Substitutions in a nanobody designed against a hydroxypyruvate isomerase family protein

The starting design is a nanobody whose three binding loops, CDR1 to CDR3, rest on a largely helical surface of a hydroxypyruvate isomerase family protein from Gammaproteobacteria. All structures and outcomes here are computed, not measured, and each effect comes from comparing predicted interfaces.

Target sequence: MPKRLKSVELDEDTAWQTLVANIGWAAEKLADEGITLCLEAINARVDMPRFFLDTSGKVIALIEEIEADNLRLQYDIYHMQIMHGDLVRSMECLLPWIGYIQFTDNPGRHEPGTGEINFSNVFSAIDKMDYDGWVSAEYLPSGATAESLYWLPAQN

Starting nanobody: EVQLVESGGGLVQPGGSLRLSCTASGMIRGYLAMGWYRQAPGNQRELAATINKADRTKYADSVKGRFTISRDKNTVYLQMNSLKPEDTAVYYCHLLYIGLDDSLDDYWGQGTQVTVSS

The two are predicted to dock like this:
């Protein structure tokens, strides 16, 4: 029996509708527990080819369509540097939706200082934004692990 | 694609009040914030007030305590009290939009004149 070829392609509308349904259901269940669900966009250019939810704009559109009060954006500086850049302006504009900021350097996904991102400026800008959410480091240490932990935010 | 329709400008005496409104239509699912900028003759356009979808507001120092921004869905209002001659300007409705490609786009109304004169 030859394989069927017409089942190969889901269009973006079908993928979108599936995301809306699944995330909406999860958000409703977690809302009963008082739990916030953070949605992360992951770059489709380097780490997750063909990953659909690969920009903050898509996450915002998804949150706005679902209309759940407990959905937030997880802003990953590494992924968004790959997809668009414009990090400080984007975080300022997206601040109302951001529940979690994550960072590593690009290229290489190592600790700050190993790549192209000016983290001194980025962290200073985040401090000025009146951001009251979590900030977390997730990186592959390029050197001594203990040294890479000293800049971890005190209230985490 | 996004269209902004403004109303409420005009001539008022010092100490008077005006209320501006602006309604956004079109593809507004990626709307992040709306607000009002103003431009007096010979000056650069400057922020007067902004409100985001979480109802957080930001005001220029020159209008704090006198102006109040609010929104109802896709309509933004600017209540302007205790108006001064220095508030005379063209007031532009502004909408900040994020596209599915993460582009940040600014949309502007045509402007409405506010004149504060005795």
């Amino acid at each position: 029996m030859p394989k069927r070829l017409k089942s190969v392609e889901l269009d973006e509308d079908t993928a979108w509708q599936t995301l809306v349904a699944n995330i909406g259901w999860a958000a409703e269940k977690l809302a009963d527990e008082g739990i916030t669900l953070c949605l992360e966009a992951i770059n489709a250019r380097v780490d997750m080819p063909r990953f659909f939810l690969d920009t903050s704009g898509k996450v915002i559109a998804l949150i706005e369509e679902i209309e759940a009060d407990n959905l937030r954006l997880q802003y990953d500086i590494y992924h968004m540097q790959i997809m668009h850049g414009d990090l400080v302006r984007s975080m300022e504009c997206l601040l109302p939706w951001i529940g979690y900021i994550q960072f590593t350097d690009n290229p290489g996904r190592h600790e700050p200082g190993t790549g192209e991102i000016n983290f001194s400026n980025v962290f200073s800008a985040i401090d000025k934004m009146d951001y009251d959410g979590w900030v977390s480091a997730e990186y592959l240490p390029s050197g001594a692990t203990a040294e890479s932990l000293y800049w971890l935010p005190a209230q985490n | 694609e996004v269209q902004l329709v403004e109303s409420g400008g005009g001539l008022v005496q010092p100490g008077g009040s005006l209320r501006l409104s602006c309604t956004a239509s079109g593809m507004i699912r990626g709307y992040l914030a709306m607000g009002w900028y103003r431009q007096a003759p010979g000056n650069q356009r400057e922020l007067a007030a902004t409100i985001n979808k979480a109802d957080r507001t930001k005001y220029a120092d020159s209008v704090k305590g006198r102006f109040t921004i609010s929104r109802d869905k896709n309509t933004v209002y600017l209540q302007m009290n205790s108006l001064k001659p220095e508030d005379t300007a063209v007031y532009y409705c502004h909408l900040l939009y994020i596209g599915l490609d993460d582009s940040l786009d600014d949309y502007w109304g045509q402007g409405t004149q506010v004149t504060v004169s005795s």

Numbering runs sequentially along each chain and follows no antibody scheme. In CDR1, Arg29 lies against target Ala61 and forms a salt bridge with target Glu65, while Leu32 meets target Cys93, Leu94 and Trp97. In CDR2, Lys53 pairs with target Glu64 and leans on target Trp97, and Ala54 touches target Pro96.

In CDR3, Leu96 sits on target Cys93, Ile98 on target Gly57, Ile60 and Leu94, and Leu104 on target Arg89. Leu100 touches target Lys58 and makes a backbone hydrogen bond to target Thr55. Asp102 nestles among target Thr55, Ser56 and His84, hydrogen bonding to the backbone of target Ser56 and Gly57 and, through its own backbone, to that histidine.

Each trial alters the template, meaning the best nanobody so far.

Problem 1. What do Arg29Trp in CDR1 and Leu96Ile in CDR3 do?

Solution. They are predicted to boost binding, and both enter the template. Position 29 gives up its salt bridge with target Glu65, keeps target Ala61 and spreads onto target Gly57 and Ile60. Position 96 stays on target Cys93. A broad ring may suit the shallow patch that glycine and alanine leave on a helix, though the gain belongs to the pair.

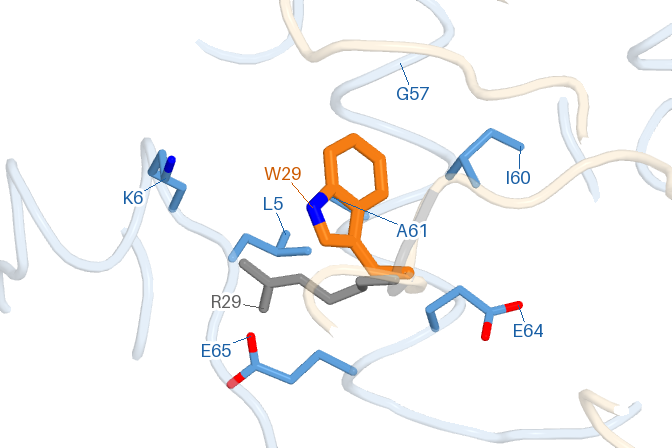
Arg29Trp is shown with the old side chain gray, the new one orange and target residues, including Gly57, Ile60, Ala61 and Glu65, blue. Dashes in these pictures mark polar contacts in a single prediction; the description keeps to bonds found in a majority of the models.

Problem 2. How does the template respond to Tyr31Ile in CDR1 and Tyr97Lys in CDR3?

Solution. Predicted binding is stronger, and both are carried forward. Tyr31 only grazes target Trp97, Ile31 grazes target Glu64 and Trp97, and binder position 97 has no steady contact in either form. Nearby, Gly30 gains a backbone hydrogen bond to target Glu64, while Trp29 leaves target Ile60. The substituted side chains' contacts do not explain the gain, which may come from CDR1 settling differently.

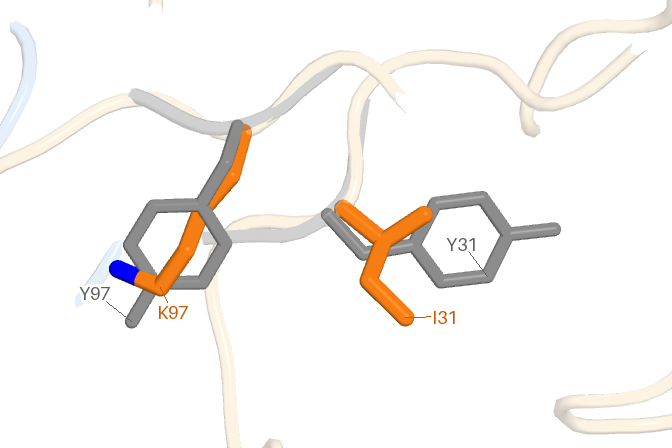
Tyr31Ile and Tyr97Lys are shown, with no target residue near enough to draw.

Problem 3. What follows from Trp29Met with Ile98His?

Solution. Predicted binding is far weaker, so the template stands. Beforehand, Trp29 rests on target Ala61, and Ile98 fits against target Ser56, Gly57, Ile60 and Leu94. The variant cannot be placed reliably, so its contacts are unknown. Polar histidine may be a poor partner for the hydrocarbon side chains around position 98.

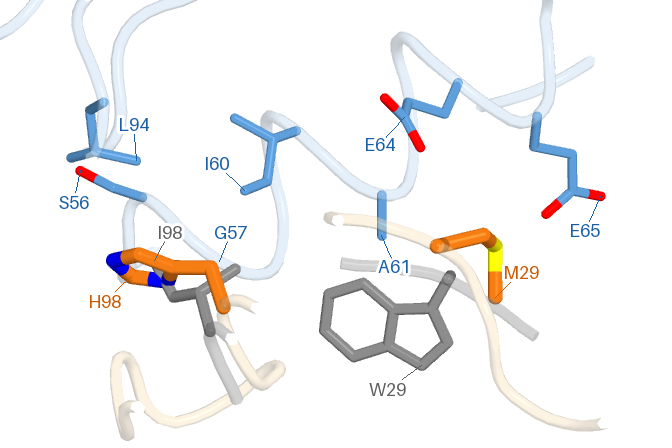
Ile98His and Trp29Met appear with target Gly57, Ile60, Ala61 and Leu94.

Problem 4. What about Trp29Tyr together with Lys53Val in CDR2?

Solution. This pair is predicted to diminish binding and is dropped. Where tryptophan lies against target Ala61, tyrosine merely brushes it and target Glu64. Val53 keeps the lysine's contacts with target Pro96 and Trp97. The smaller ring may cover the helix less well, and losing a positive charge near target Glu64 could also matter.

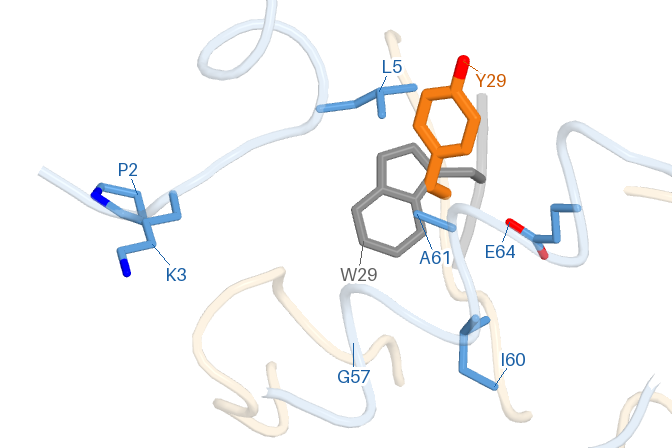
Trp29Tyr appears with target Gly57, Ile60, Ala61 and Glu64.

Problem 5. How do Ile31Glu and Ile98Lys fare?

Solution. They are predicted to diminish binding sharply, and neither is kept. No dependable arrangement of the complex emerges. Lysine would bring a charge to where Ile98 meets target Ile60 and Leu94, and glutamate would replace a light contact with target Glu64 by a like charge. Either could plausibly be costly.

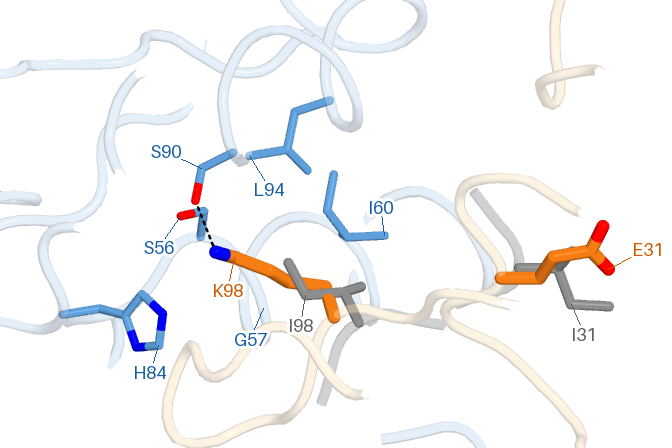
Ile98Lys and Ile31Glu are shown with target Ser56, Gly57, Ile60 and Leu94.

Problem 6. What happens when Trp29Arg and Ile96Leu restore two starting residues?

Solution. Predicted binding is weaker, and the template is unchanged. Arg29 only skims target Trp16, Ala61, Glu64 and Glu65, without recovering its salt bridge, while either residue at position 96 contacts target Cys93. This agrees with the first trial and suggests that the tryptophan's packing matters, although the two positions again change together.

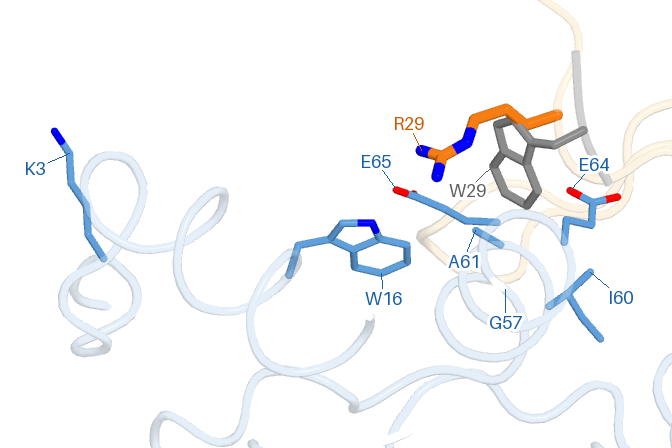
Trp29Arg appears with target Trp16, Ala61, Glu64 and Glu65.

Problem 7. What is the effect of Lys53Tyr with Asp102Pro in CDR3?

Solution. Predicted binding is much weaker, and both are discarded. In the template, Lys53 lies on target Pro96 and Trp97, and Asp102 bonds to the backbone of target Ser56 and Gly57. The variant's placement is too uncertain to read. Those backbone groups begin a helix, where exposed amides typically welcome a carboxylate, and proline's side chain cannot supply such a cap. That may account for part of the loss.

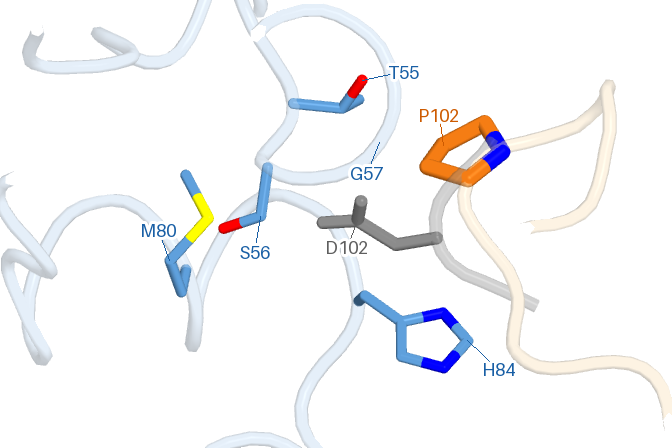
Asp102Pro is laid onto the template's pose beside target Thr55, Ser56, Gly57 and His84.

Problem 8. What comes of Gly30Ala and Ile31Val, neighbours in CDR1?

Solution. The pair is predicted to diminish binding greatly and is set aside. Ala30 retains the backbone hydrogen bond to target Glu64 and adds contact with target Ile60, while Val31 still grazes target Trp97 but no longer target Glu64. Elsewhere, Leu32, Ile96 and Ile98 lose target Leu94, Cys93 and Ser56, respectively. Glycine may permit a loop shape that seats these other residues, but its role is not isolated.

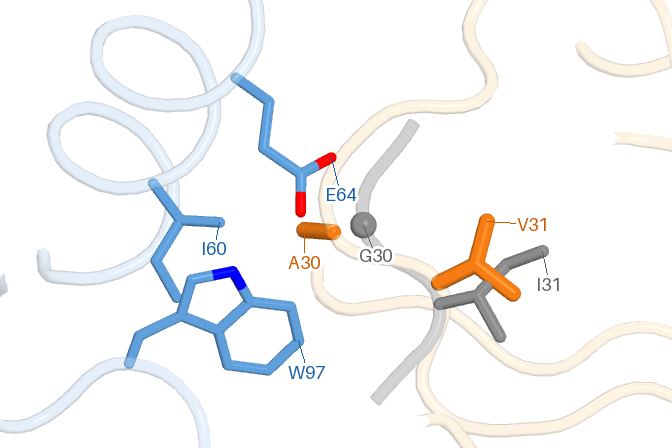
Gly30Ala and Ile31Val appear with target Ile60, Glu64 and Trp97.

Problem 9. How do Asp101Ile and Leu104Ile in CDR3 affect the design?

Solution. Predicted binding is far weaker, so neither stays. Position 101 hardly touches target Thr55 and His84 in either form. Position 104 trades its seat on target Arg89 for a faint contact with target Cys93. The nanobody shifts: Trp29 gains target Ile60 and Glu64, but Leu32 loses target Leu94, and CDR2's Asn52 and Ala54 leave target Pro96. Branching close to the backbone may reshape CDR3 enough to disturb the other loops.

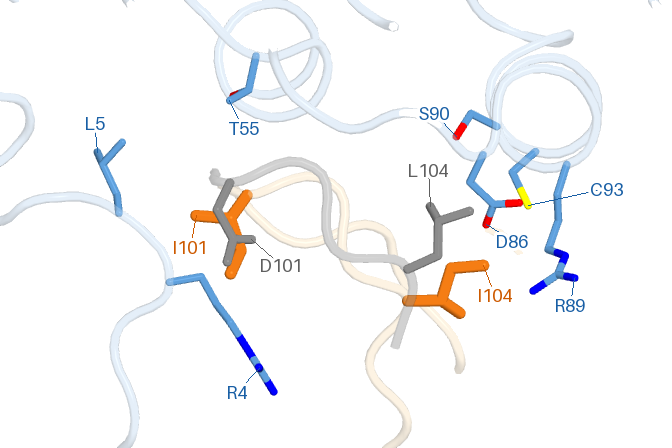
Leu104Ile and Asp101Ile are shown with target Thr55, Arg89, Ser90 and Cys93.

Problem 10. What do Trp29Leu and Ile31Leu do?

Solution. They are predicted to diminish binding and are not adopted. Leu29 loses the packing on target Ala61 and just reaches target Glu64, while position 31 remains marginal. Binder Arg56 gains a salt bridge with target Asp130, but Leu32 and Ile96 come off target Leu94 and Cys93. Leucine probably lacks the flat surface that tryptophan offers this helix.

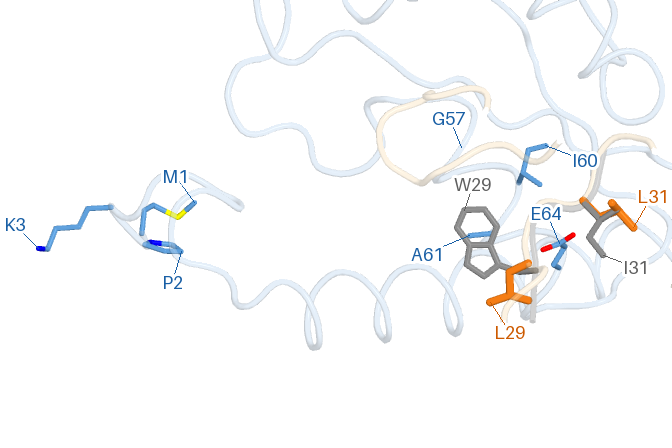
Trp29Leu and Ile31Leu appear with target Gly57, Ile60, Ala61 and Glu64.

Problem 11. What results from Asp102Ser with Leu104Gln?

Solution. Predicted binding is much weaker, and the template holds. Ser102 still bonds to the backbone of target Ser56 and Gly57, but loses the aspartate's packing and the backbone bond to target His84. Gln104 lies on target Cys93 instead of target Arg89. Contacts in CDR1 and CDR2 change as in trial 9, including the loss of Asn52 and Ala54 on target Pro96. Serine may lack the size and charge for its site, though the shared pattern also implicates position 104.

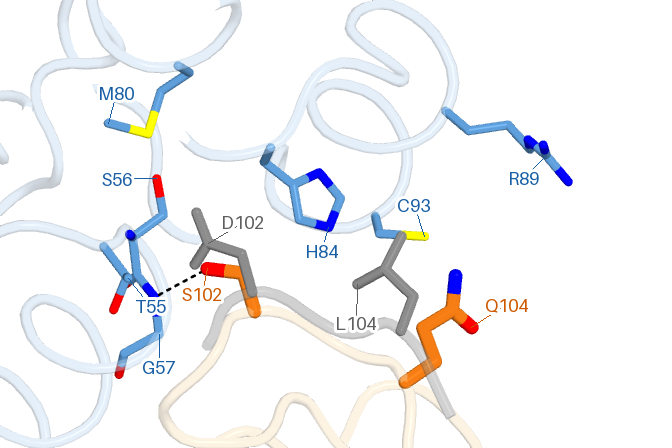
Asp102Ser and Leu104Gln are shown with target Ser56, Gly57, His84, Arg89 and Cys93.

Problem 12. How does Ile96Leu combined with Leu104Tyr compare with the template?

Solution. Predicted binding is essentially unchanged, and the template is retained. Tyr104 keeps target Arg89 and adds packing and a hydrogen bond with target Ser90, while Leu96 has only a light touch on target Cys93 and Arg89. Trp29 regains target Ile60, but Leu32 and Ile98 lose target Leu94, and binder Asp106 loses a salt bridge with target Arg89. The gains and losses appear to cancel.

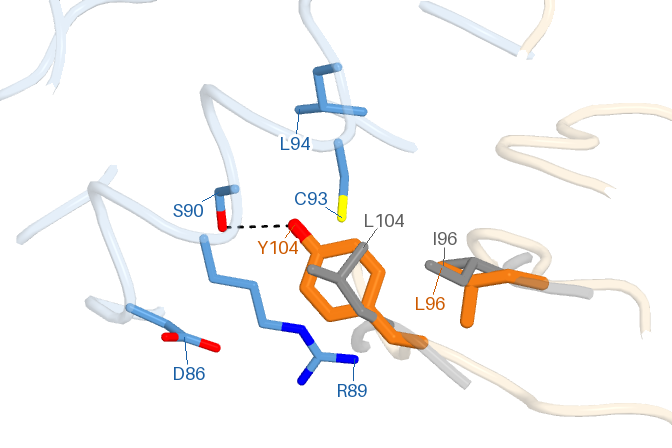
Leu104Tyr and Ile96Leu appear with target Arg89, Ser90, Cys93 and Leu94.

Problem 13. What happens with Ile98Phe and Leu100Phe in CDR3?

Solution. The two rings are predicted to diminish binding severely and are rejected. Phe98 keeps target Gly57, Ile60 and Leu94, exchanging target Ser56 for Cys93. Phe100 keeps target Lys58 and the backbone bond to target Thr55, exchanging target Leu5 for Trp16 and Ala61. However, Leu32 loses target Leu94, and Asn52 and Ala54 lose target Pro96. The added bulk may keep the other loops from seating.

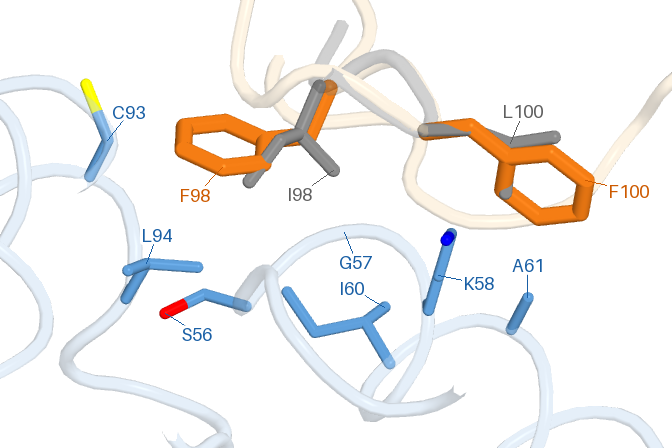
Ile98Phe and Leu100Phe are shown with target Gly57, Lys58, Ile60, Cys93 and Leu94.

Problem 14. What is the outcome of Leu32Phe with Asp102Leu?

Solution. Predicted binding is far weaker, and neither is retained. The variant yields no trustworthy pose. Phenylalanine might crowd the site that Leu32 occupies against target Cys93, Leu94 and Trp97. Leucine at 102, though shaped much like aspartate, has no side-chain oxygen to bond with the backbone of target Ser56 and Gly57.

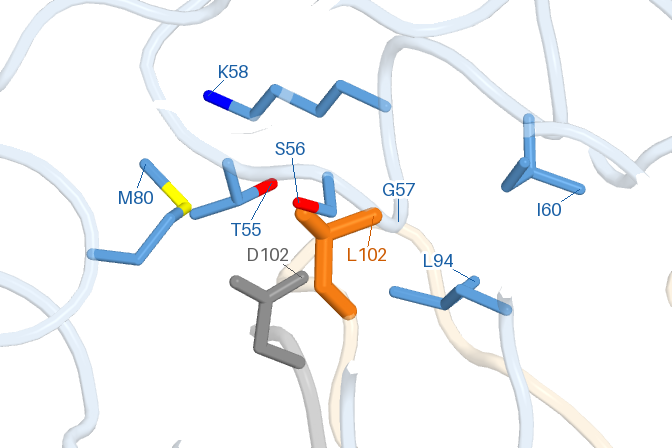
Asp102Leu is laid onto the template's pose beside target Thr55, Ser56 and Gly57.

Problem 15. What about Leu32Ser with Ile96Leu?

Solution. The pair is predicted to boost binding and joins the template. Ser32 gives up target Leu94 but stays against target Cys93 and Trp97, adding a hydrogen bond to the cysteine's backbone. Leu96 contacts target Cys93 as isoleucine does. Trp29 gains target Ile60, while Ala54 loses target Pro96 and Ile98 loses target Ser56 and Gly57. A small hydroxyl may suit the backbone exposed near this helix's end, although serine is not tested alone.

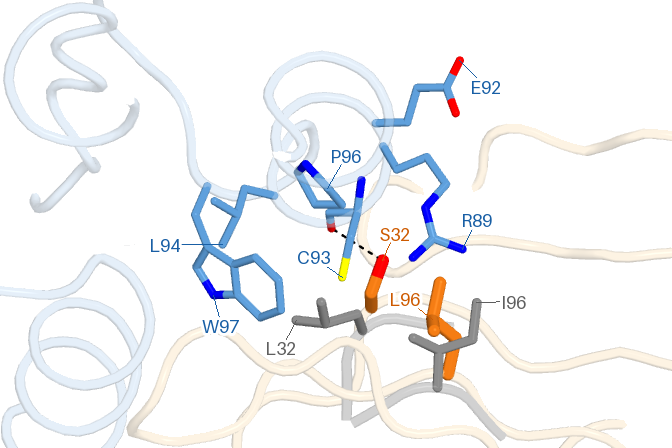
Leu32Ser and Ile96Leu appear with target Cys93, Leu94, Pro96 and Trp97.

Problem 16. How do Asn52Ile in CDR2 and Asp102Thr fare?

Solution. Predicted binding is much weaker, so both are left out. Ile52 keeps target Pro96 and adds target Trp97. Thr102 preserves the bonds to the target backbone and contact with target His84, but no longer fits against target Thr55 and Ser56. The nanobody moves, bringing Ile31 onto target Glu64 and Trp97 and pulling Trp29 off target Gly57, Ile60 and Ala61. Binder Arg56 also nears the like charge of target Arg72. As with serine, hydrogen bonding alone may not replace aspartate.

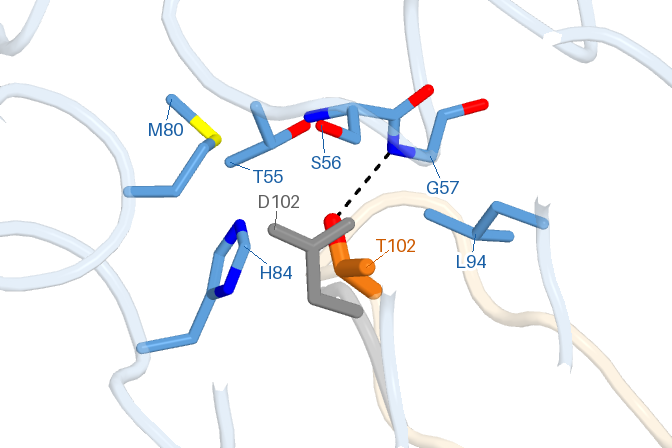
Asp102Thr appears with target Thr55, Ser56, Gly57 and His84.

The best design overall comes from trial 15 and carries Arg29Trp, Tyr31Ile, Leu32Ser and Tyr97Lys, with position 96 back at leucine. Its predicted binding is far stronger than the starting design's, and its interface is modelled with confidence.

Final nanobody: EVQLVESGGGLVQPGGSLRLSCTASGMIWGISAMGWYRQAPGNQRELAATINKADRTKYADSVKGRFTISRDKNTVYLQMNSLKPEDTAVYYCHLLKIGLDDSLDDYWGQGTQVTVSS

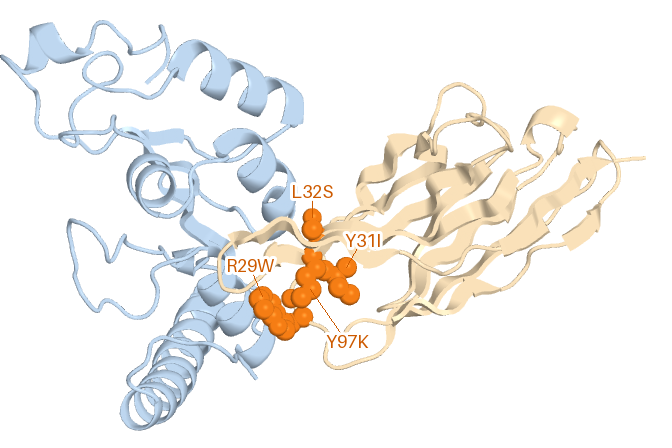
The whole final complex shows the target in pale blue, the binder in pale orange and the side chains that differ from the start as orange spheres.

Since substitutions come in pairs, preferences at single positions remain inferences. In CDR1, the predictions favor a broad tryptophan at 29 over target Gly57, Ile60 and Ala61, glycine at 30 with its backbone bonded to target Glu64, and a small serine at 32 bonded to the backbone of target Cys93. Binder Ile31 and Lys97 are favored together despite little direct contact. In CDR2, the favored design keeps Asn52 and Lys53 on target Pro96, with the lysine also pairing with target Glu64.

In CDR3, the predictions favor medium-sized aliphatic side chains: Leu96 on target Cys93, Ile98 against target Ile60 and Leu94, Leu100 along target Lys58, and Leu104 on target Arg89, where tyrosine also seems tolerated. They favor aspartate at 102 to cap the helix at target Ser56 and Gly57, as every pair that replaces it is predicted to diminish binding greatly. They weigh against smaller residues at 29, polar or charged ones at 98, and phenylalanine at 32, 98 or 100, and against new local contacts that unseat the other loops.